User: The target is a lysozyme inhibitor LprI-like N-terminal domain-containing protein from Nostocales.

Target sequence: MSVRNIHQRLNTTFLSVAIAPFSIAAISTPSPAQEIVAQKVNCNNANTTPELKYCSQLSYEAADKRLNEVYKRVTSNLINDQKQILVSAQQAWIKFRDNNCNFETYGSRGGTGYEVFRNGCLERLTKQRTKDLQDFLSR

Starting antibody Fv, numbered sequentially along each chain: VH: QVQLQQSGGGLVQPGGSMKIFCAASGFTFSNFDMDWVRQSPEKGLEWVAEITKYEGEIETYYAESVKGRFTITRDDSKSRMSLQMNSLRAEDTGIYYCSGTELNIDYWGQGTTVTVSS VL: DIQLTQTPLSLPVSLGDQASISCRSSQSLSELFSIIRLHWYLQKPGQSPKLLIYKVSNRASGVPDRFSGSGSGTDFTLKISSVEAEDLGVYFCSQSNTNRTFGGGTKLEIK

Computed backbone of the complex, before any changes:
Amino acid sequence: MSVRNIHQRLNTTFLSVAIAPFSIAAISTPSPAQEIVAQKVNCNNANTTPELKYCSQLSYEAADKRLNEVYKRVTSNLINDQKQILVSAQQAWIKFRDNNCNFETYGSRGGTGYEVFRNGCLERLTKQRTKDLQDFLSR
Amino acid sequence: QVQLQQSGGGLVQPGGSMKIFCAASGFTFSNFDMDWVRQSPEKGLEWVAEITKYEGEIETYYAESVKGRFTITRDDSKSRMSLQMNSLRAEDTGIYYCSGTELNIDYWGQGTTVTVSS
Amino acid sequence: DIQLTQTPLSLPVSLGDQASISCRSSQSLSELFSIIRLHWYLQKPGQSPKLLIYKVSNRASGVPDRFSGSGSGTDFTLKISSVEAEDLGVYFCSQSNTNRTFGGGTKLEIK
């Protein structure tokens, strides 16, 4: 229902295809409808497991992107020797973050909330690392 | 349906100013990081600017080649983004695309040509 | 900024051939970042770029199975298992771990 009136941009879609090779068959794949639904999730009111998984991933990846931006600012101010030390520190921190989040979420493995809890752990530690690097910039 | 509709552009003299626009529909604009990317035969695809919202705060980033001359802004209530371009140079000539990214989703506008020539 | 170098610059193929395009980054993406934000785009004549592959190996919505991405470190590859006429255009790699950069492009030409 949700995408049938939207198909004018995708050529004609036929019910007998999932969809067609196609002058149009590839166009009616479930991907366009899934993409529209995912794009309309309101993370201020996420309530279902798929919504919570999507929104927790979005939040973690936003924090990760922020860390990358701060990391770039820190490295732009460093001579090469100190930059190499920071690379080593960052690699060690990534290993720590992954291992710590595996530890913290061990009890939720196999459950429907596992990804949500792990994204929360990853996000929290990523924000803390960003703060540490931002504090360095303030010195 | 998802659309990034661009407007503005055209011919401008060196040293002049121009504003180009990007209007979004069919998706939750406020969740997206928004970028301008330009394309020219000489430099290919070149990132120009990004405007993102992180924990309620607007953050902007610029390529060194445009810093201080260009200003990116967004209005989430109207699902719109703009780029104010001042002190334009010949090397700013190109096709300007707006681009929106959220997680694994990436949308592009149709492109707007900006020509900086006497 | 992280520079991306694509090879080849031009790739002539026959329909049905396998195609392979390389992208090399000036710095290791897998050693620097938790998420490798290395992407592939196709730009058809007269159109804007369209995302094919995100984060190294994930196909974007609606992208056929004949497209696949792989790689780590500094070396990344886009493969097309059987080229079709609709695949004509210029392919770009891009990274968004830092300020976005793009490769120089690879033109896929079909006879």

All structures and binding effects discussed here are predicted by computation rather than measured.

In CDR-H3, heavy-chain N104 has no steady target contact, while I105 packs on target E35 and Q39. What does N104Y/I105L do?

Advisor: Computed binding goes up, and this variant becomes the incumbent. Heavy-chain Y104 packs on target P30, A38 and Y54 and hydrogen-bonds to the Q34 backbone, while L105 rests against A38 and Q39. Either the added ring or the reshaped aliphatic side chain could be responsible.

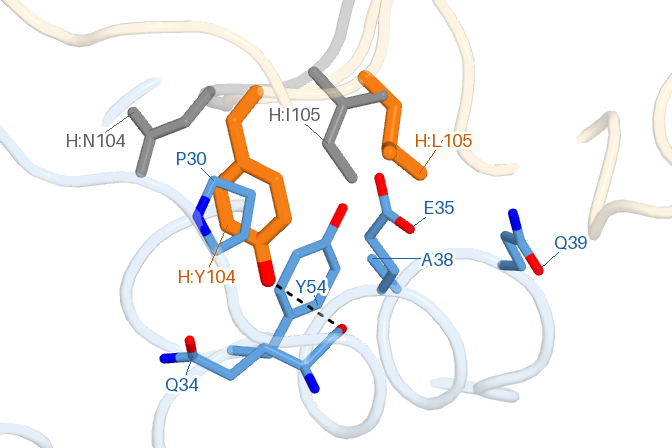
Heavy-chain N104Y/I105L near target P30, Q34, A38, Q39 and Y54, with old side chains gray, new ones orange and target residues blue. In every panel, a dashed line is a polar contact in that particular model; a bond that most other predictions lack is treated as absent in the text.

User: What if heavy-chain Y104N reverts the ring lying on target P30, A38 and Y54?

Advisor: Predicted binding is about the same, so the incumbent keeps Y104. The asparagine makes no steady contact. Since the ring appears dispensable, I105L probably supplies much of the earlier gain.

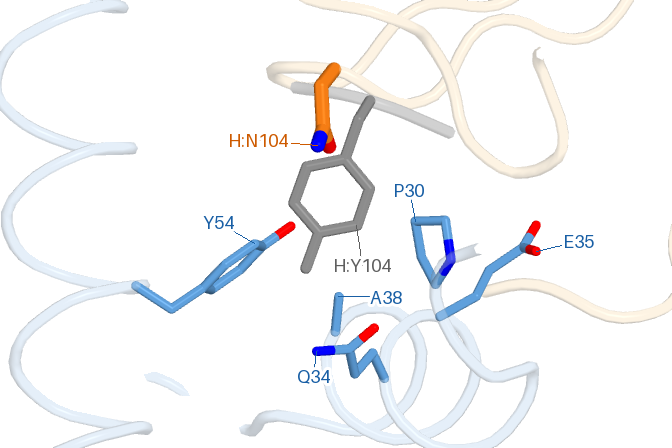
Heavy-chain Y104N with target P30, Q34, E35, A38 and Y54.

User: Light-chain F33, in CDR-L1, packs on target N68. How does F33I fare?

Advisor: It is level by the score and is not kept. Isoleucine only grazes N68, but light-chain L32 gains packing on target Q90 and Q91, which may offset losses here and elsewhere.

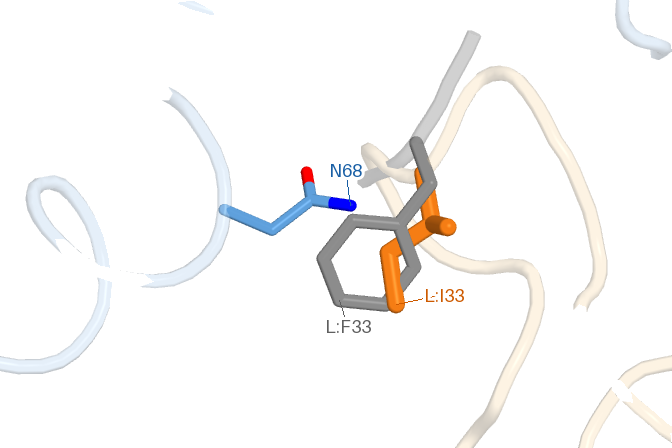
Light-chain F33I beside target N68.

User: Heavy-chain G26, in CDR-H1, brushes target Q39 and K40, and T52, in CDR-H2, has no steady partner. What about G26R/T52L?

Advisor: Computed binding hardly moves, and the incumbent stays. The arginine just reaches target Q39 and the leucine skims K65, so the extra bulk seems to find little to hold.

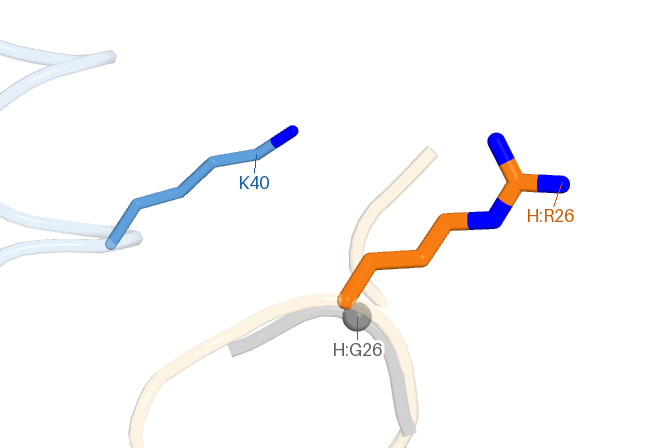
Heavy-chain G26R beside target K40.

User: Heavy-chain E55, in CDR-H2, forms a salt bridge with target K127 but sits near the like-charged E123. What happens with E55K?

Advisor: The variant is predicted to bind far more weakly and is dropped. The antibody adopts a different pose, in which the lysine has no steady contact. A positive charge may be unwelcome near target K127 and R66, though the changed pose obscures the cause.

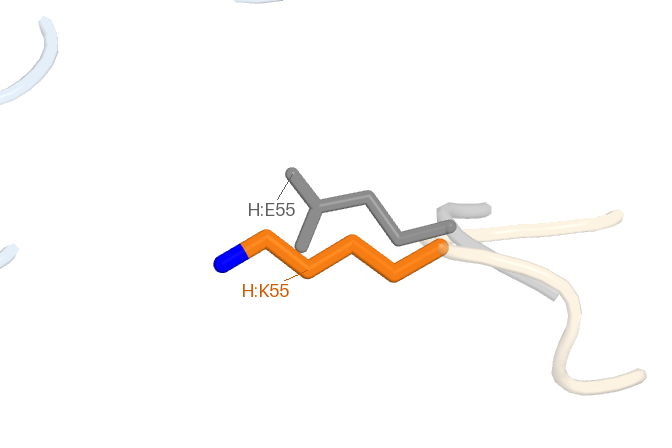
Heavy-chain E55K with the earlier binder overlaid on the variant's pose, and no target residue close enough to draw.

User: Its neighbor, heavy-chain Y54, packs on target A62, A63 and R66. And Y54E?

Advisor: No real change is predicted, so the tyrosine stays. Glutamate finds no steady partner, while heavy-chain K53 gains packing on target L58. The bridge from heavy-chain E55 to target K127 also disappears, suggesting that E55K suffers from more than losing that bridge.

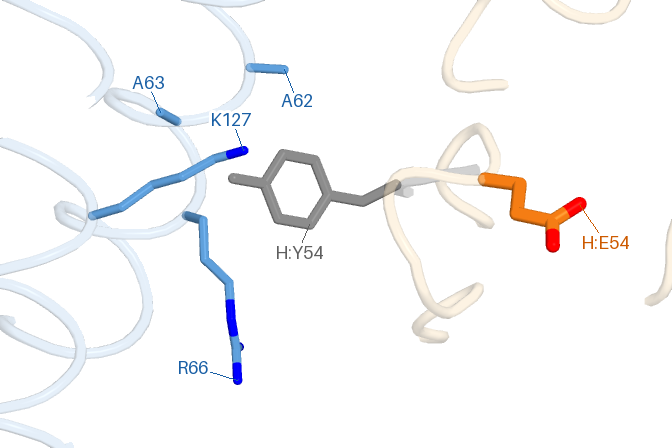
Heavy-chain Y54E with target A62, A63, R66 and K127.

User: Light-chain N99, in CDR-L3, makes only glancing contact with target E69 and K72. What does N99L do?

Advisor: This one is expected to be a stronger binder and becomes the incumbent. The backbone of L99 hydrogen-bonds to target E69. Elsewhere, light-chain E31 gains contact with target V87, and S34 with D64 and I94. Leucine may help by settling the loops, since its own new bond does not use the side chain.

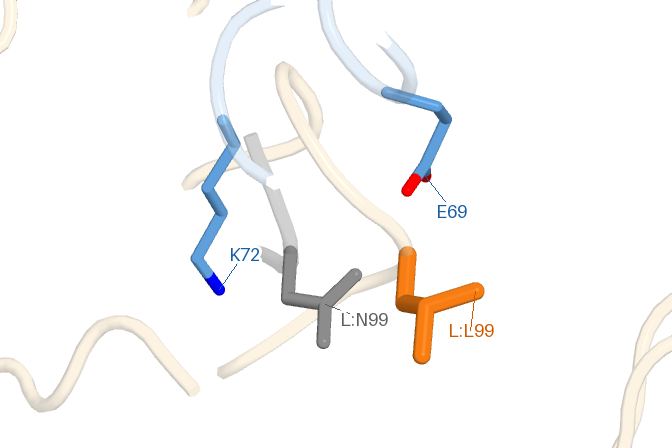
Light-chain N99L with target E69 and K72.

User: Heavy-chain D33, in CDR-H1, forms a salt bridge with target K65. E102, in CDR-H3, hydrogen-bonds to target Y54 and packs on it and L58. What about D33N/E102N?

Advisor: The pair is predicted to bind more tightly, and both substitutions carry forward. N33 has no steady contact, and N102 retains a hydrogen bond to target Y54. Heavy-chain N31 now packs on target L58, and heavy-chain Y54 gains packing on target S59 and a hydrogen bond to E123.

Neutral amides may cost less to bury than acids, especially near target E61, and target K65 still pairs with heavy-chain E50. Neither substitution can be credited separately.

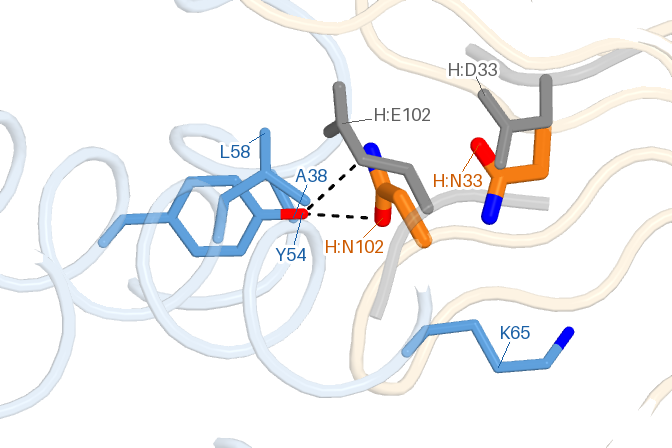
Heavy-chain D33N/E102N with target A38, Y54, L58 and K65.

User: Light-chain S34, in CDR-L1, hydrogen-bonds to target R97. How does S34T compare?

Advisor: By the score it is a tie, and serine remains. Threonine keeps the bond and adds packing on target I94 and R97, so there seems to be room for its methyl group but little reward.

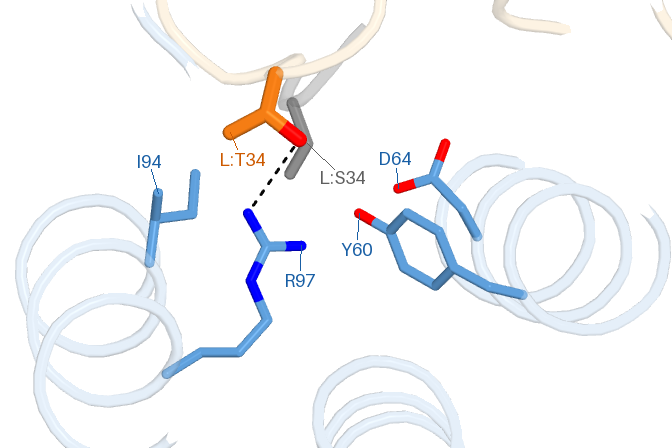
Light-chain S34T with target Y60, D64, I94 and R97.

User: Light-chain L32 lies against target Y71, V87, Q90 and Q91, and S34 bonds to R97. What of L32S/S34D?

Advisor: Computed binding is essentially unchanged, and neither substitution is kept. S32 hydrogen-bonds to target Y71 but packs less widely. D34 forms a salt bridge with target R97 and a hydrogen bond with Y60, yet lies close to the acidic D64 and D98. Attraction and repulsion plausibly cancel.

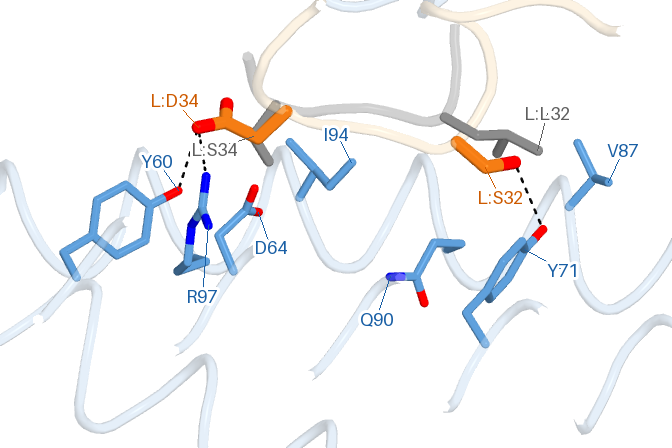
Light-chain L32S/S34D with target Y60, D64, Y71, V87, Q90 and R97.

User: Heavy-chain L105 packs on target A38 and Q39, and light-chain A60, in CDR-L2, grazes target T29. What if L105Y is combined with A60L?

Advisor: The combination is predicted to bind worse, so the incumbent stands. The pose shifts, with Y105 lying on target E35 and A38 and L60 making no steady contact. Heavy-chain N31 loses target L58, and heavy-chain Y54 loses target S59 and E123. Added bulk at either site could be displacing the antibody.

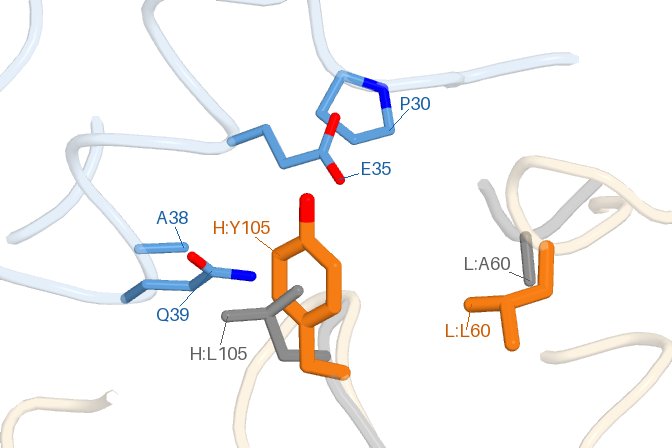
Heavy-chain L105Y and light-chain A60L with target P30, E35, A38 and Q39.

User: Heavy-chain L103, in CDR-H3, packs on target Y54, Q57, L58 and E61. Light-chain R37, in CDR-L1, bonds to the target E61 backbone and forms a salt bridge with D64. What do L103Y and R37Y do together?

Advisor: Computed binding goes down sharply, and the variant is set aside. Y103 retains the other partners but loses target L58. Y37 hydrogen-bonds to target D64 and packs on K65, without the salt bridge. Poorer nonpolar fit, the lost positive charge, or both may be to blame.

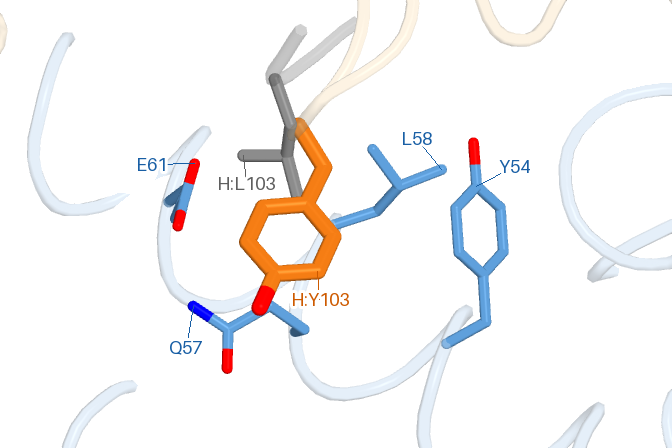
Heavy-chain L103Y with target Y54, Q57, L58 and E61.

User: Suppose heavy-chain L103Y, at that same site on target Y54 and L58, comes with light-chain S34F, replacing the serine bonded to target R97?

Advisor: That is expected to be a much weaker binder, and it is not kept. Y103 again misses target L58, and F34 packs on R97 without a hydrogen bond. With light-chain R37 intact here, L103Y is the common suspect, perhaps too bulky for the site, though it is never tried alone.

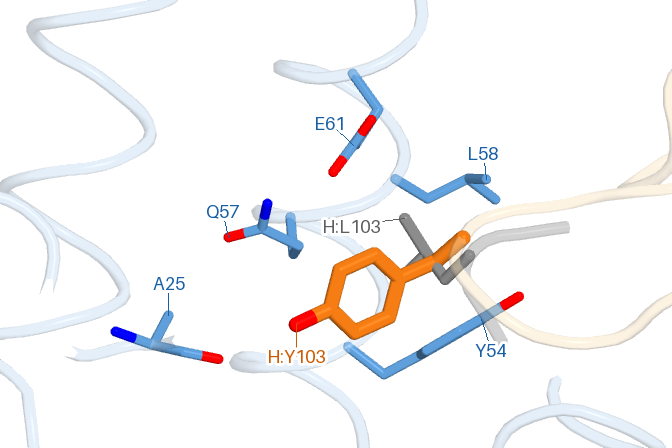
Heavy-chain L103Y with target A25, Y54, Q57, L58 and E61.

User: Light-chain T98, in CDR-L3, packs on target N68 and K72. What about T98H?

Advisor: It is inferior by the score, so threonine stays. Histidine keeps target K72 but loses N68, and heavy-chain N31 and Y54 lose their contacts with target L58, S59 and E123. The compact threonine probably fits this helix surface better than a ring does.

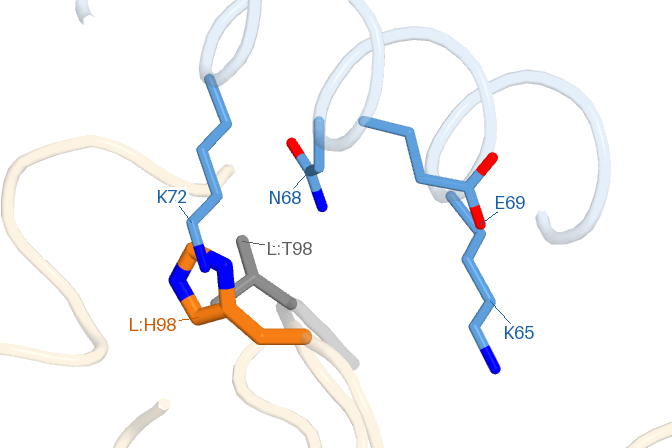
Light-chain T98H with target K65, N68, E69 and K72.

User: Which design is best overall?

Advisor: The incumbent with heavy-chain D33N/E102N/N104Y/I105L and light-chain N99L. It is predicted to bind far better than the start, with a confidently modelled interface.

Final sequence: VH: QVQLQQSGGGLVQPGGSMKIFCAASGFTFSNFNMDWVRQSPEKGLEWVAEITKYEGEIETYYAESVKGRFTITRDDSKSRMSLQMNSLRAEDTGIYYCSGTNLYLDYWGQGTTVTVSS VL: DIQLTQTPLSLPVSLGDQASISCRSSQSLSELFSIIRLHWYLQKPGQSPKLLIYKVSNRASGVPDRFSGSGSGTDFTLKISSVEAEDLGVYFCSQSNTLRTFGGGTKLEIK

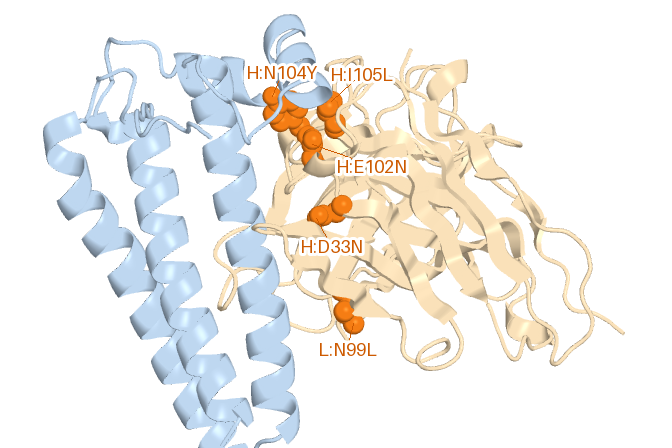
The final complex, with the target pale blue, the binder pale orange and side chains that differ from the start as orange spheres.

User: What does this target want from a binder?

Advisor: The predictions favor leucines in CDR-H3, at heavy-chain 103 against target Y54, Q57, L58 and E61, and at 105 against target A38 and Q39. They also favor neutral amides at heavy-chain 33 and 102, taken as a pair, leucine at light-chain 99 near target E69, and compact threonine at light-chain 98 on target N68 and K72.

Complementary charges surround this packing in the model. Heavy-chain E50, E55 and E59 meet target K65, K127 and R66, while light-chain R37 and K55 meet target D64 and E61, although most of these pairs are not tested individually. Light-chain 34 accepts small polar side chains facing target R97, and the rings at heavy-chain 54 and 104 and light-chain 33 appear replaceable despite their contacts.

The predictions argue against lysine at heavy-chain 55 and histidine at light-chain 98. With less certainty, because those substitutions come in pairs, they also disfavor aromatic rings at heavy-chain 103 and 105 and light-chain 34 and 37, and extra bulk at light-chain 60.